# Mutating a nanobody against a Nitrospirota reverse transcriptase-like protein

The target was a reverse transcriptase-like protein from a Nitrospirota bacterium.

Target sequence: MSKNLLIYASGWENRAGKAIVKIRIKDEDNLRLLRYINETIDAKDRMEAEYEAFIHGLFNAYTLQAERVRFIFDNKEVVDLFNSKRIKNKLLKPMQDQVKKLIMGFKEVKVEYLEPIQEEVALAG

Starting nanobody, numbered sequentially along its chain: EVQLVESGGGLVQAGGSLRLSCVASGIDVSSSFLAWYRQPPGNERDWVATIFGTSKYYADSVKGRFTVSRDNAKNTLYLQMNSLEPEDTATYYCWDGFKRIWGQGTLVTVSS

Modelled complex:
Amino acid sequence: MSKNLLIYASGWENRAGKAIVKIRIKDEDNLRLLRYINETIDAKDRMEAEYEAFIHGLFNAYTLQAERVRFIFDNKEVVDLFNSKRIKNKLLKPMQDQVKKLIMGFKEVKVEYLEPIQEEVALAG
Amino acid sequence: EVQLVESGGGLVQAGGSLRLSCVASGIDVSSSFLAWYRQPPGNERDWVATIFGTSKYYADSVKGRFTVSRDNAKNTLYLQMNSLEPEDTATYYCWDGFKRIWGQGTLVTVSS
Repeated sequence: MSKNLLIYASGWENRAGKAIVKIRIKDEDNLRLLRYINETIDAKDRMEAEYEAFIHGLFNAYTLQAERVRFIFDNKEVVDLFNSKRIKNKLLKPMQDQVKKLIMGFKEVKVEYLEPIQEEVALAG
Repeated sequence: EVQLVESGGGLVQAGGSLRLSCVASGIDVSSSFLAWYRQPPGNERDWVATIFGTSKYYADSVKGRFTVSRDNAKNTLYLQMNSLEPEDTATYYCWDGFKRIWGQGTLVTVSS
């Protein structure tokens, strides 16, 4: 079952050294919600949480048998970091390396930033 | 040429345990995105478990009962299935997500 996916992903640290990861995976053609992930994880900072969401979204894209994936983040830093391919720091590098390997199994992975007006509507849904 | 060959299926009583094996050739299981799926009789193929790097994920229906693992020296993927239920009856397939290749499947039948 081949799919083109639209994935809204976010992660943010809460006060207890935990983070919340939210992922909405939609069929890109008809916008049906295929999976929703809302989990609390251990994370040291916001960027680690964002990359956990990225990785978890990629795993789900594989298990959904997707060929092409479009990620939408509400954090411009994640998008800029991914597109620039620079290493943020020693702690994030393993996650960046994992993402680099995971994207190789898709025909296409696009990572985009949703501007606040559109982002607010998408995240509220 | 890449091949995945499952084995270890069979008939088992409910509450029992079974370990499935998937022997790979043409890929290196240590660096592959690998998964188990199952297809119950007359139904669609459903995702069961995934392993890549140090990360493992499970379908809700098998969490706490099934464990995915691999042995890099034997180039083999495993699925340890405990506390089996009749609803676990299916043909089990291994899958390489990077190469998008399936094994032939191994039948597991859980009797009540």

All structures and outcomes described here were computed, not measured in an experiment.

## CDR3 and the target's loops

The first step was R100W, in CDR3, where the binder's Arg100 hydrogen-bonded to the backbone of target Ala66 and Gly105. Swapped into the starting template, the mutation was predicted to impair binding severely. Trp100 lay against target Gln65 but made neither bond. Binder Phe33 gained contact with target Thr63, while binder Tyr37 lost its hydrogen bond to target Gln65. A rigid ring probably could not replace arginine's reach and multiple hydrogen-bond donors.

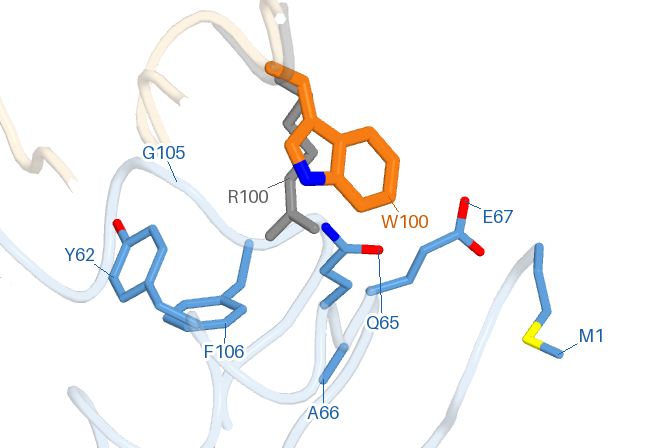
R100W near target Gln65, Ala66 and Gly105, with the old side chain gray, the new one orange and target residues blue. Each close-up shows one of several predicted models, with close polar atoms joined by dashes; the discussion ignores those that don't recur across predictions.

R100N replaced the same backbone-binding arginine with a short amide. Weaker predicted binding followed. Asn100 had no lasting partner, and binder Tyr37 again lost its bond to target Gln65, although binder Thr50 picked up target Thr63. Asparagine can donate hydrogen bonds, but it was probably too short to reach these loops.

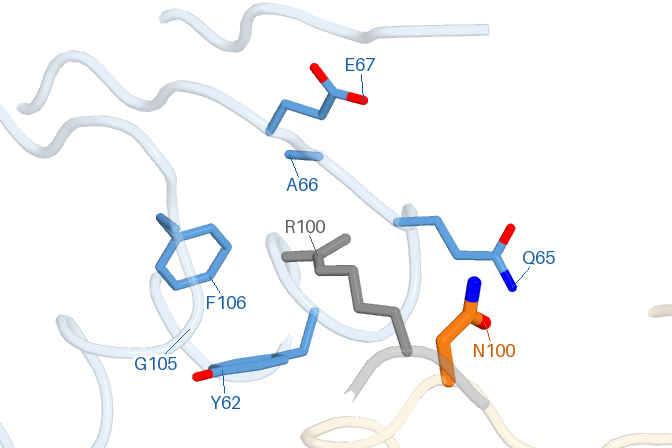
R100N beside target Gln65, Ala66 and Gly105.

## Around target Phe59 and Tyr62

F52L altered CDR2, where Phe52 rested against target Phe59, Gln98, Lys101 and Leu102. This form of the binder was predicted to grip the target far less tightly. No reliable bound arrangement emerged, so new contacts could not be assigned. Branched leucine may have fitted this helical surface less well than a flat ring.

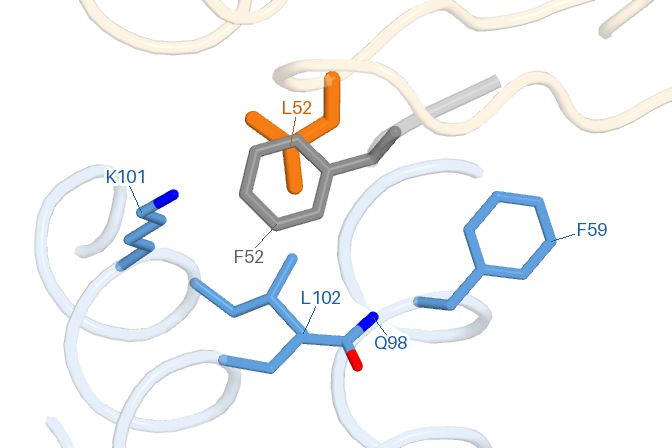
F52L among target Phe59, Gln98, Lys101 and Leu102.

G97E added an acidic side chain in CDR3, where Gly97 only grazed target Tyr62. Its computed effect on binding was strongly detrimental. The variant could not be placed on the target with confidence. Glutamate may have crowded the interface or disturbed a loop shape that needed glycine.

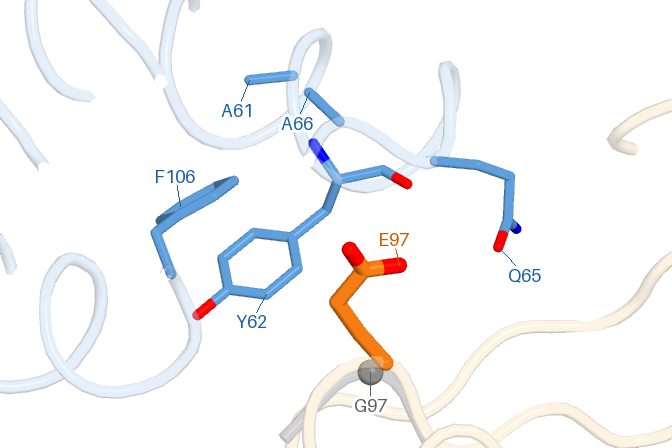
G97E laid onto the template's pose, near target Tyr62, Gln65 and Phe106.

Next came F98E, at the neighboring binder residue, whose ring leaned on target Tyr62. In the template, this mutation sharply reduced predicted binding. The bound geometry was uncertain, but exchanging ring-to-ring packing for a charge that prefers water was a plausible cost.

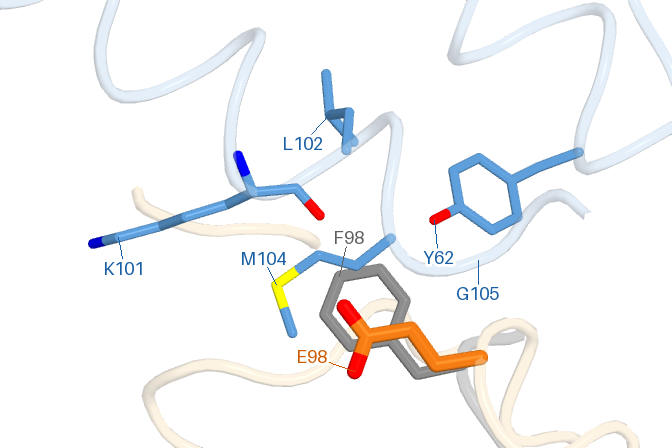
F98E near target Tyr62, Lys101 and Gly105.

F33M changed the CDR1 residue that touched target Phe59, Tyr62 and Leu102. A large loss of modelled binding followed. Met33 kept both aromatic partners but no longer reached target Leu102. A slender hydrophobic chain apparently could not cover the patch as a broad ring did.

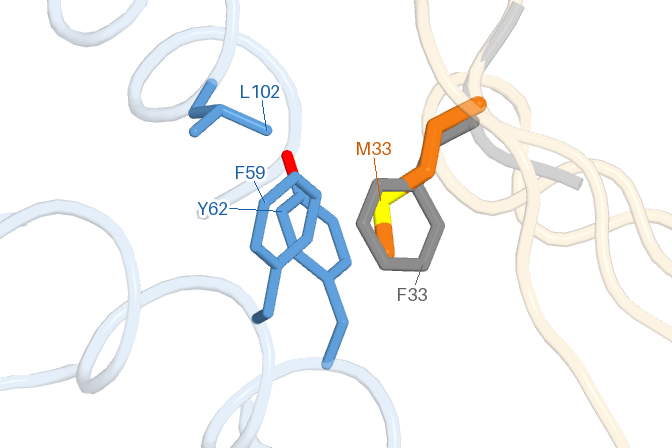
F33M with target Phe59, Tyr62 and Leu102.

W95M replaced the CDR3 tryptophan that lay against target Tyr62 and Gln65. The resulting binder was expected to hold the target much more loosely. It had no dependable docked structure, leaving only the inference that tryptophan's wide face supplied packing that methionine could not.

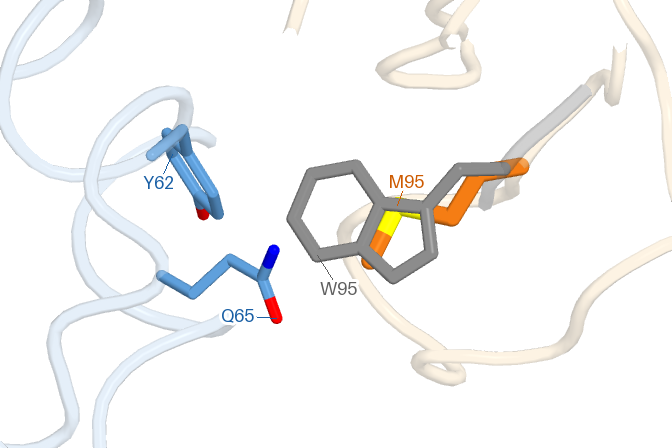
W95M beside target Tyr62 and Gln65.

F98H put a different ring where binder Phe98 met target Tyr62. The predicted effect on binding was markedly unfavorable. Yet His98 still touched target Tyr62, hydrogen-bonded to it and also contacted target Gly105. These contacts did not explain the result, though partly burying a polar ring may have cost more than the bond returned.

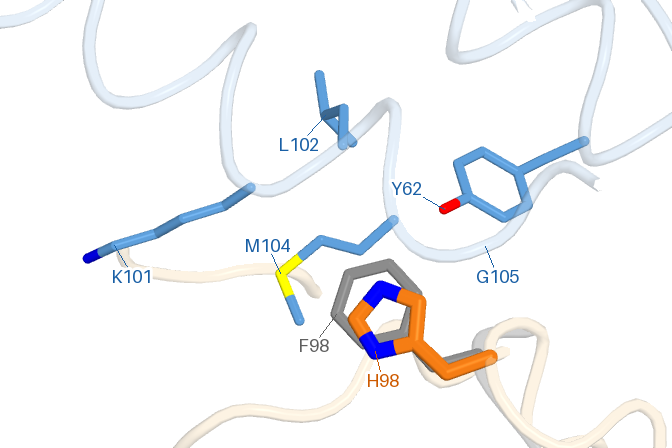
F98H near target Tyr62, Leu102 and Gly105.

S55T added a methyl group to a CDR2 serine that touched target Phe59. Introduced into the template, it boosted predicted binding and was carried forward. Thr55 had the same partner, so no new contact accounted for the gain. The methyl may have fitted more snugly against the target's ring or steadied the binder's loop.

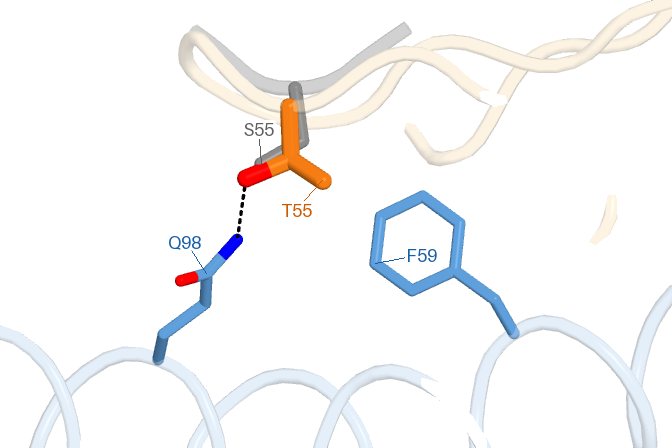
S55T beside target Phe59 and Gln98.

The new template then received G97D, at the glycine that lightly brushed target Tyr62. Predicted binding fell steeply. As with glutamate, no trustworthy complex emerged. The two acids suggested little tolerance for bulk or negative charge here, or a need for glycine's flexibility, without distinguishing among these causes.

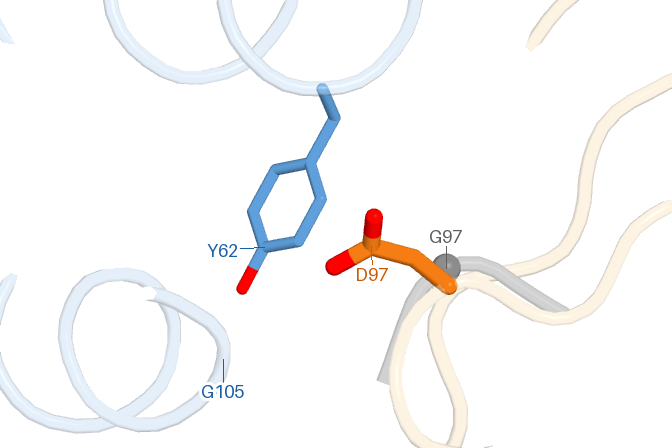
G97D laid onto the template's pose, near target Tyr62 and Gly105.

F52L was tried again, now alongside Thr55, replacing the ring that contacted target Phe59, Gln98, Lys101 and Leu102. This form had a far weaker modelled grip. Of those partners, Leu52 kept only Phe59. Binder Thr50 and Thr55 also lost target Phe59, and binder Phe33 lost target Leu102. In the framework, Tyr37 gained packing with target Thr63 and Trp47 with target Arg35, suggesting that the binder had shifted at the expense of its CDR contacts.

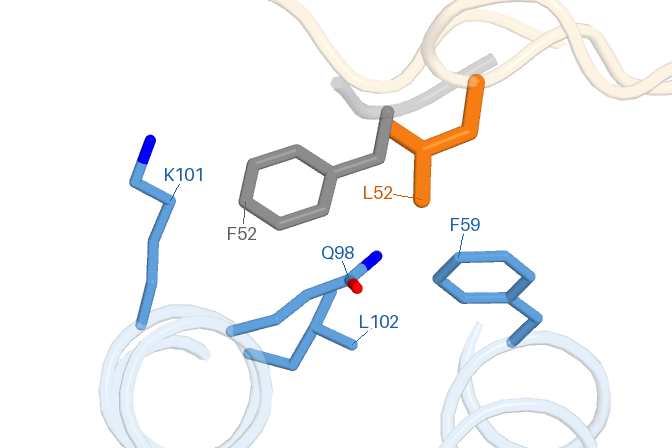
F52L with target Phe59, Gln98, Lys101 and Leu102.

W95N put a small polar residue where binder Trp95 met target Tyr62 and Gln65. Its computed effect on binding was very damaging. Asn95 made no persistent contact, and binder Tyr37 lost its hydrogen bond to the backbone of target Thr63. Together with W95M, this suggested that the large ring both filled space and supported the neighboring interface.

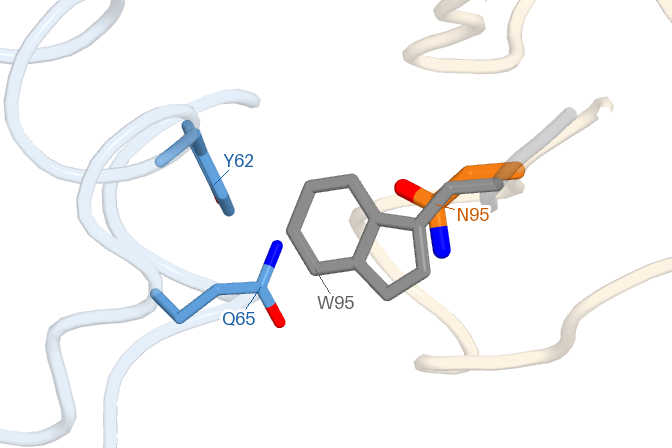
W95N beside target Tyr62 and Gln65.

## CDR2 and the target's helices

I51D changed a CDR2 isoleucine that had no regular contact with the target. In the template, it was predicted to impair binding greatly. Asp51 also stayed off the target, and binder Phe98 gained contact with target Lys101, so the contacts offered no explanation. This isoleucine usually points into a nanobody's core, where a charge could have unsettled CDR2.

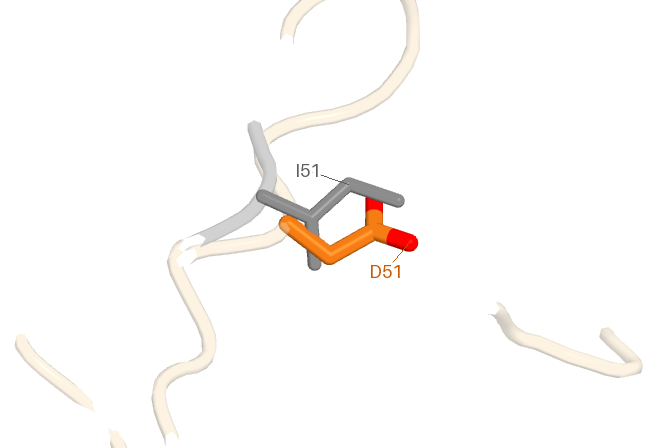
I51D, with no target residue close enough to be drawn.

T50P changed the adjacent binder threonine, which rested on target Phe59. Stronger predicted binding followed, and the mutation joined S55T in the template. Pro50 touched both Phe59 and Thr63 of the target, while binder Trp47 gained target Arg35. Proline's compact, nonpolar ring probably suited this helix face, and it may also have stiffened the start of CDR2.

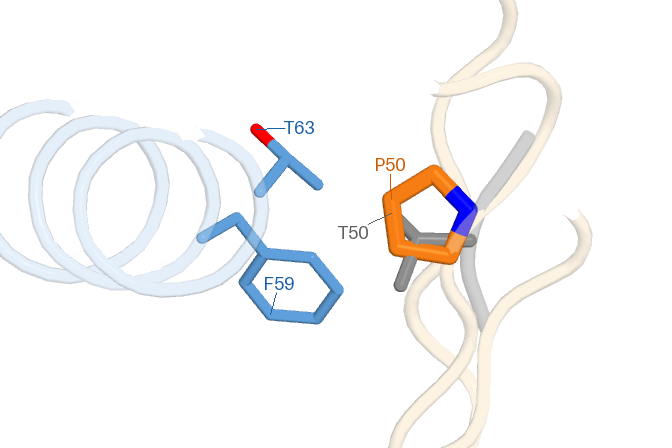
T50P beside target Phe59 and Thr63.

F52Y added a hydroxyl to the binder ring lying against target Phe59, Gln98, Lys101 and Leu102. This form was predicted to grip about as tightly as the template, which kept Phe52. Tyr52 preserved all those contacts, suggesting that the ring did the work and the hydroxyl added little.

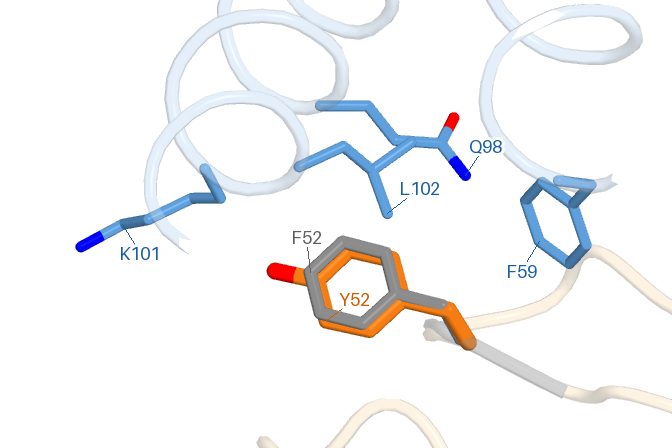
F52Y among target Phe59, Gln98, Lys101 and Leu102.

F52G removed the side chain from that same target patch altogether. The predicted effect on binding was detrimental, though less so than leucine's had been on earlier templates. Gly52 lost the packing but formed a backbone hydrogen bond to target Gln98. Size alone therefore did not explain this position: a ring seemed to fit best, while glycine may have recovered some of the loss through its backbone.

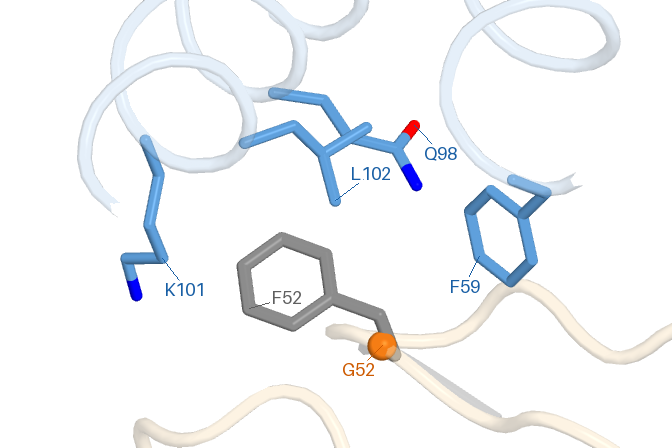
F52G near target Phe59, Gln98, Lys101 and Leu102.

## The whole interface

The best design carried S55T and T50P. It was predicted to bind far better than the starting nanobody, with a confidently modelled interface. In that complex, binder Thr55 also hydrogen-bonded to target Gln98, a contact not seen when the mutation was introduced.

Final sequence: EVQLVESGGGLVQAGGSLRLSCVASGIDVSSSFLAWYRQPPGNERDWVAPIFGTTKYYADSVKGRFTVSRDNAKNTLYLQMNSLEPEDTATYYCWDGFKRIWGQGTLVTVSS

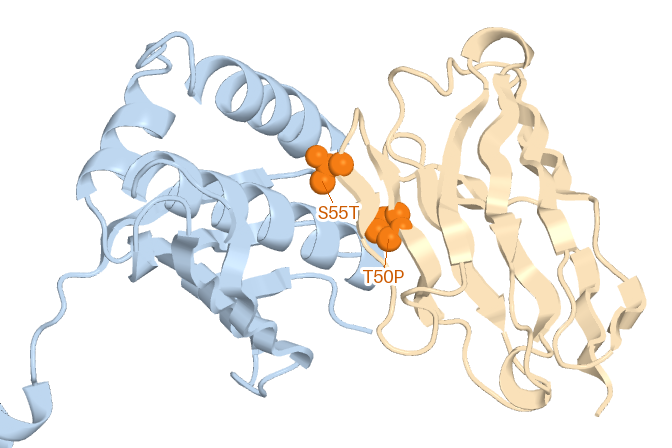
The final complex, with the target pale blue, the binder pale orange and the side chains changed by T50P and S55T as orange spheres.

The predictions favored a binder that covered the target's helical patch around Phe59, Tyr62 and Leu102 with aromatic rings: Phe33, Trp95, Phe98, and phenylalanine or tyrosine at position 52. Beside target Phe59 they preferred the compact binder residues Pro50 and Thr55, and at the target's loops they preferred binder Arg100, a long donor able to reach the backbone.

Other binder residues contributed contacts but were never varied. Tyr37 hydrogen-bonded to target Thr63 and Gln65, Trp47 touched target Arg35 and Thr63, and Tyr57 lay against target His56 and Phe59.

The predictions disfavored nonaromatic replacements at binder positions 33, 52, 95 and 98, histidine at 98, and tryptophan or asparagine at 100. They also disfavored acidic residues in place of binder Ile51 and Gly97, even though those residues had little or no contact with the target.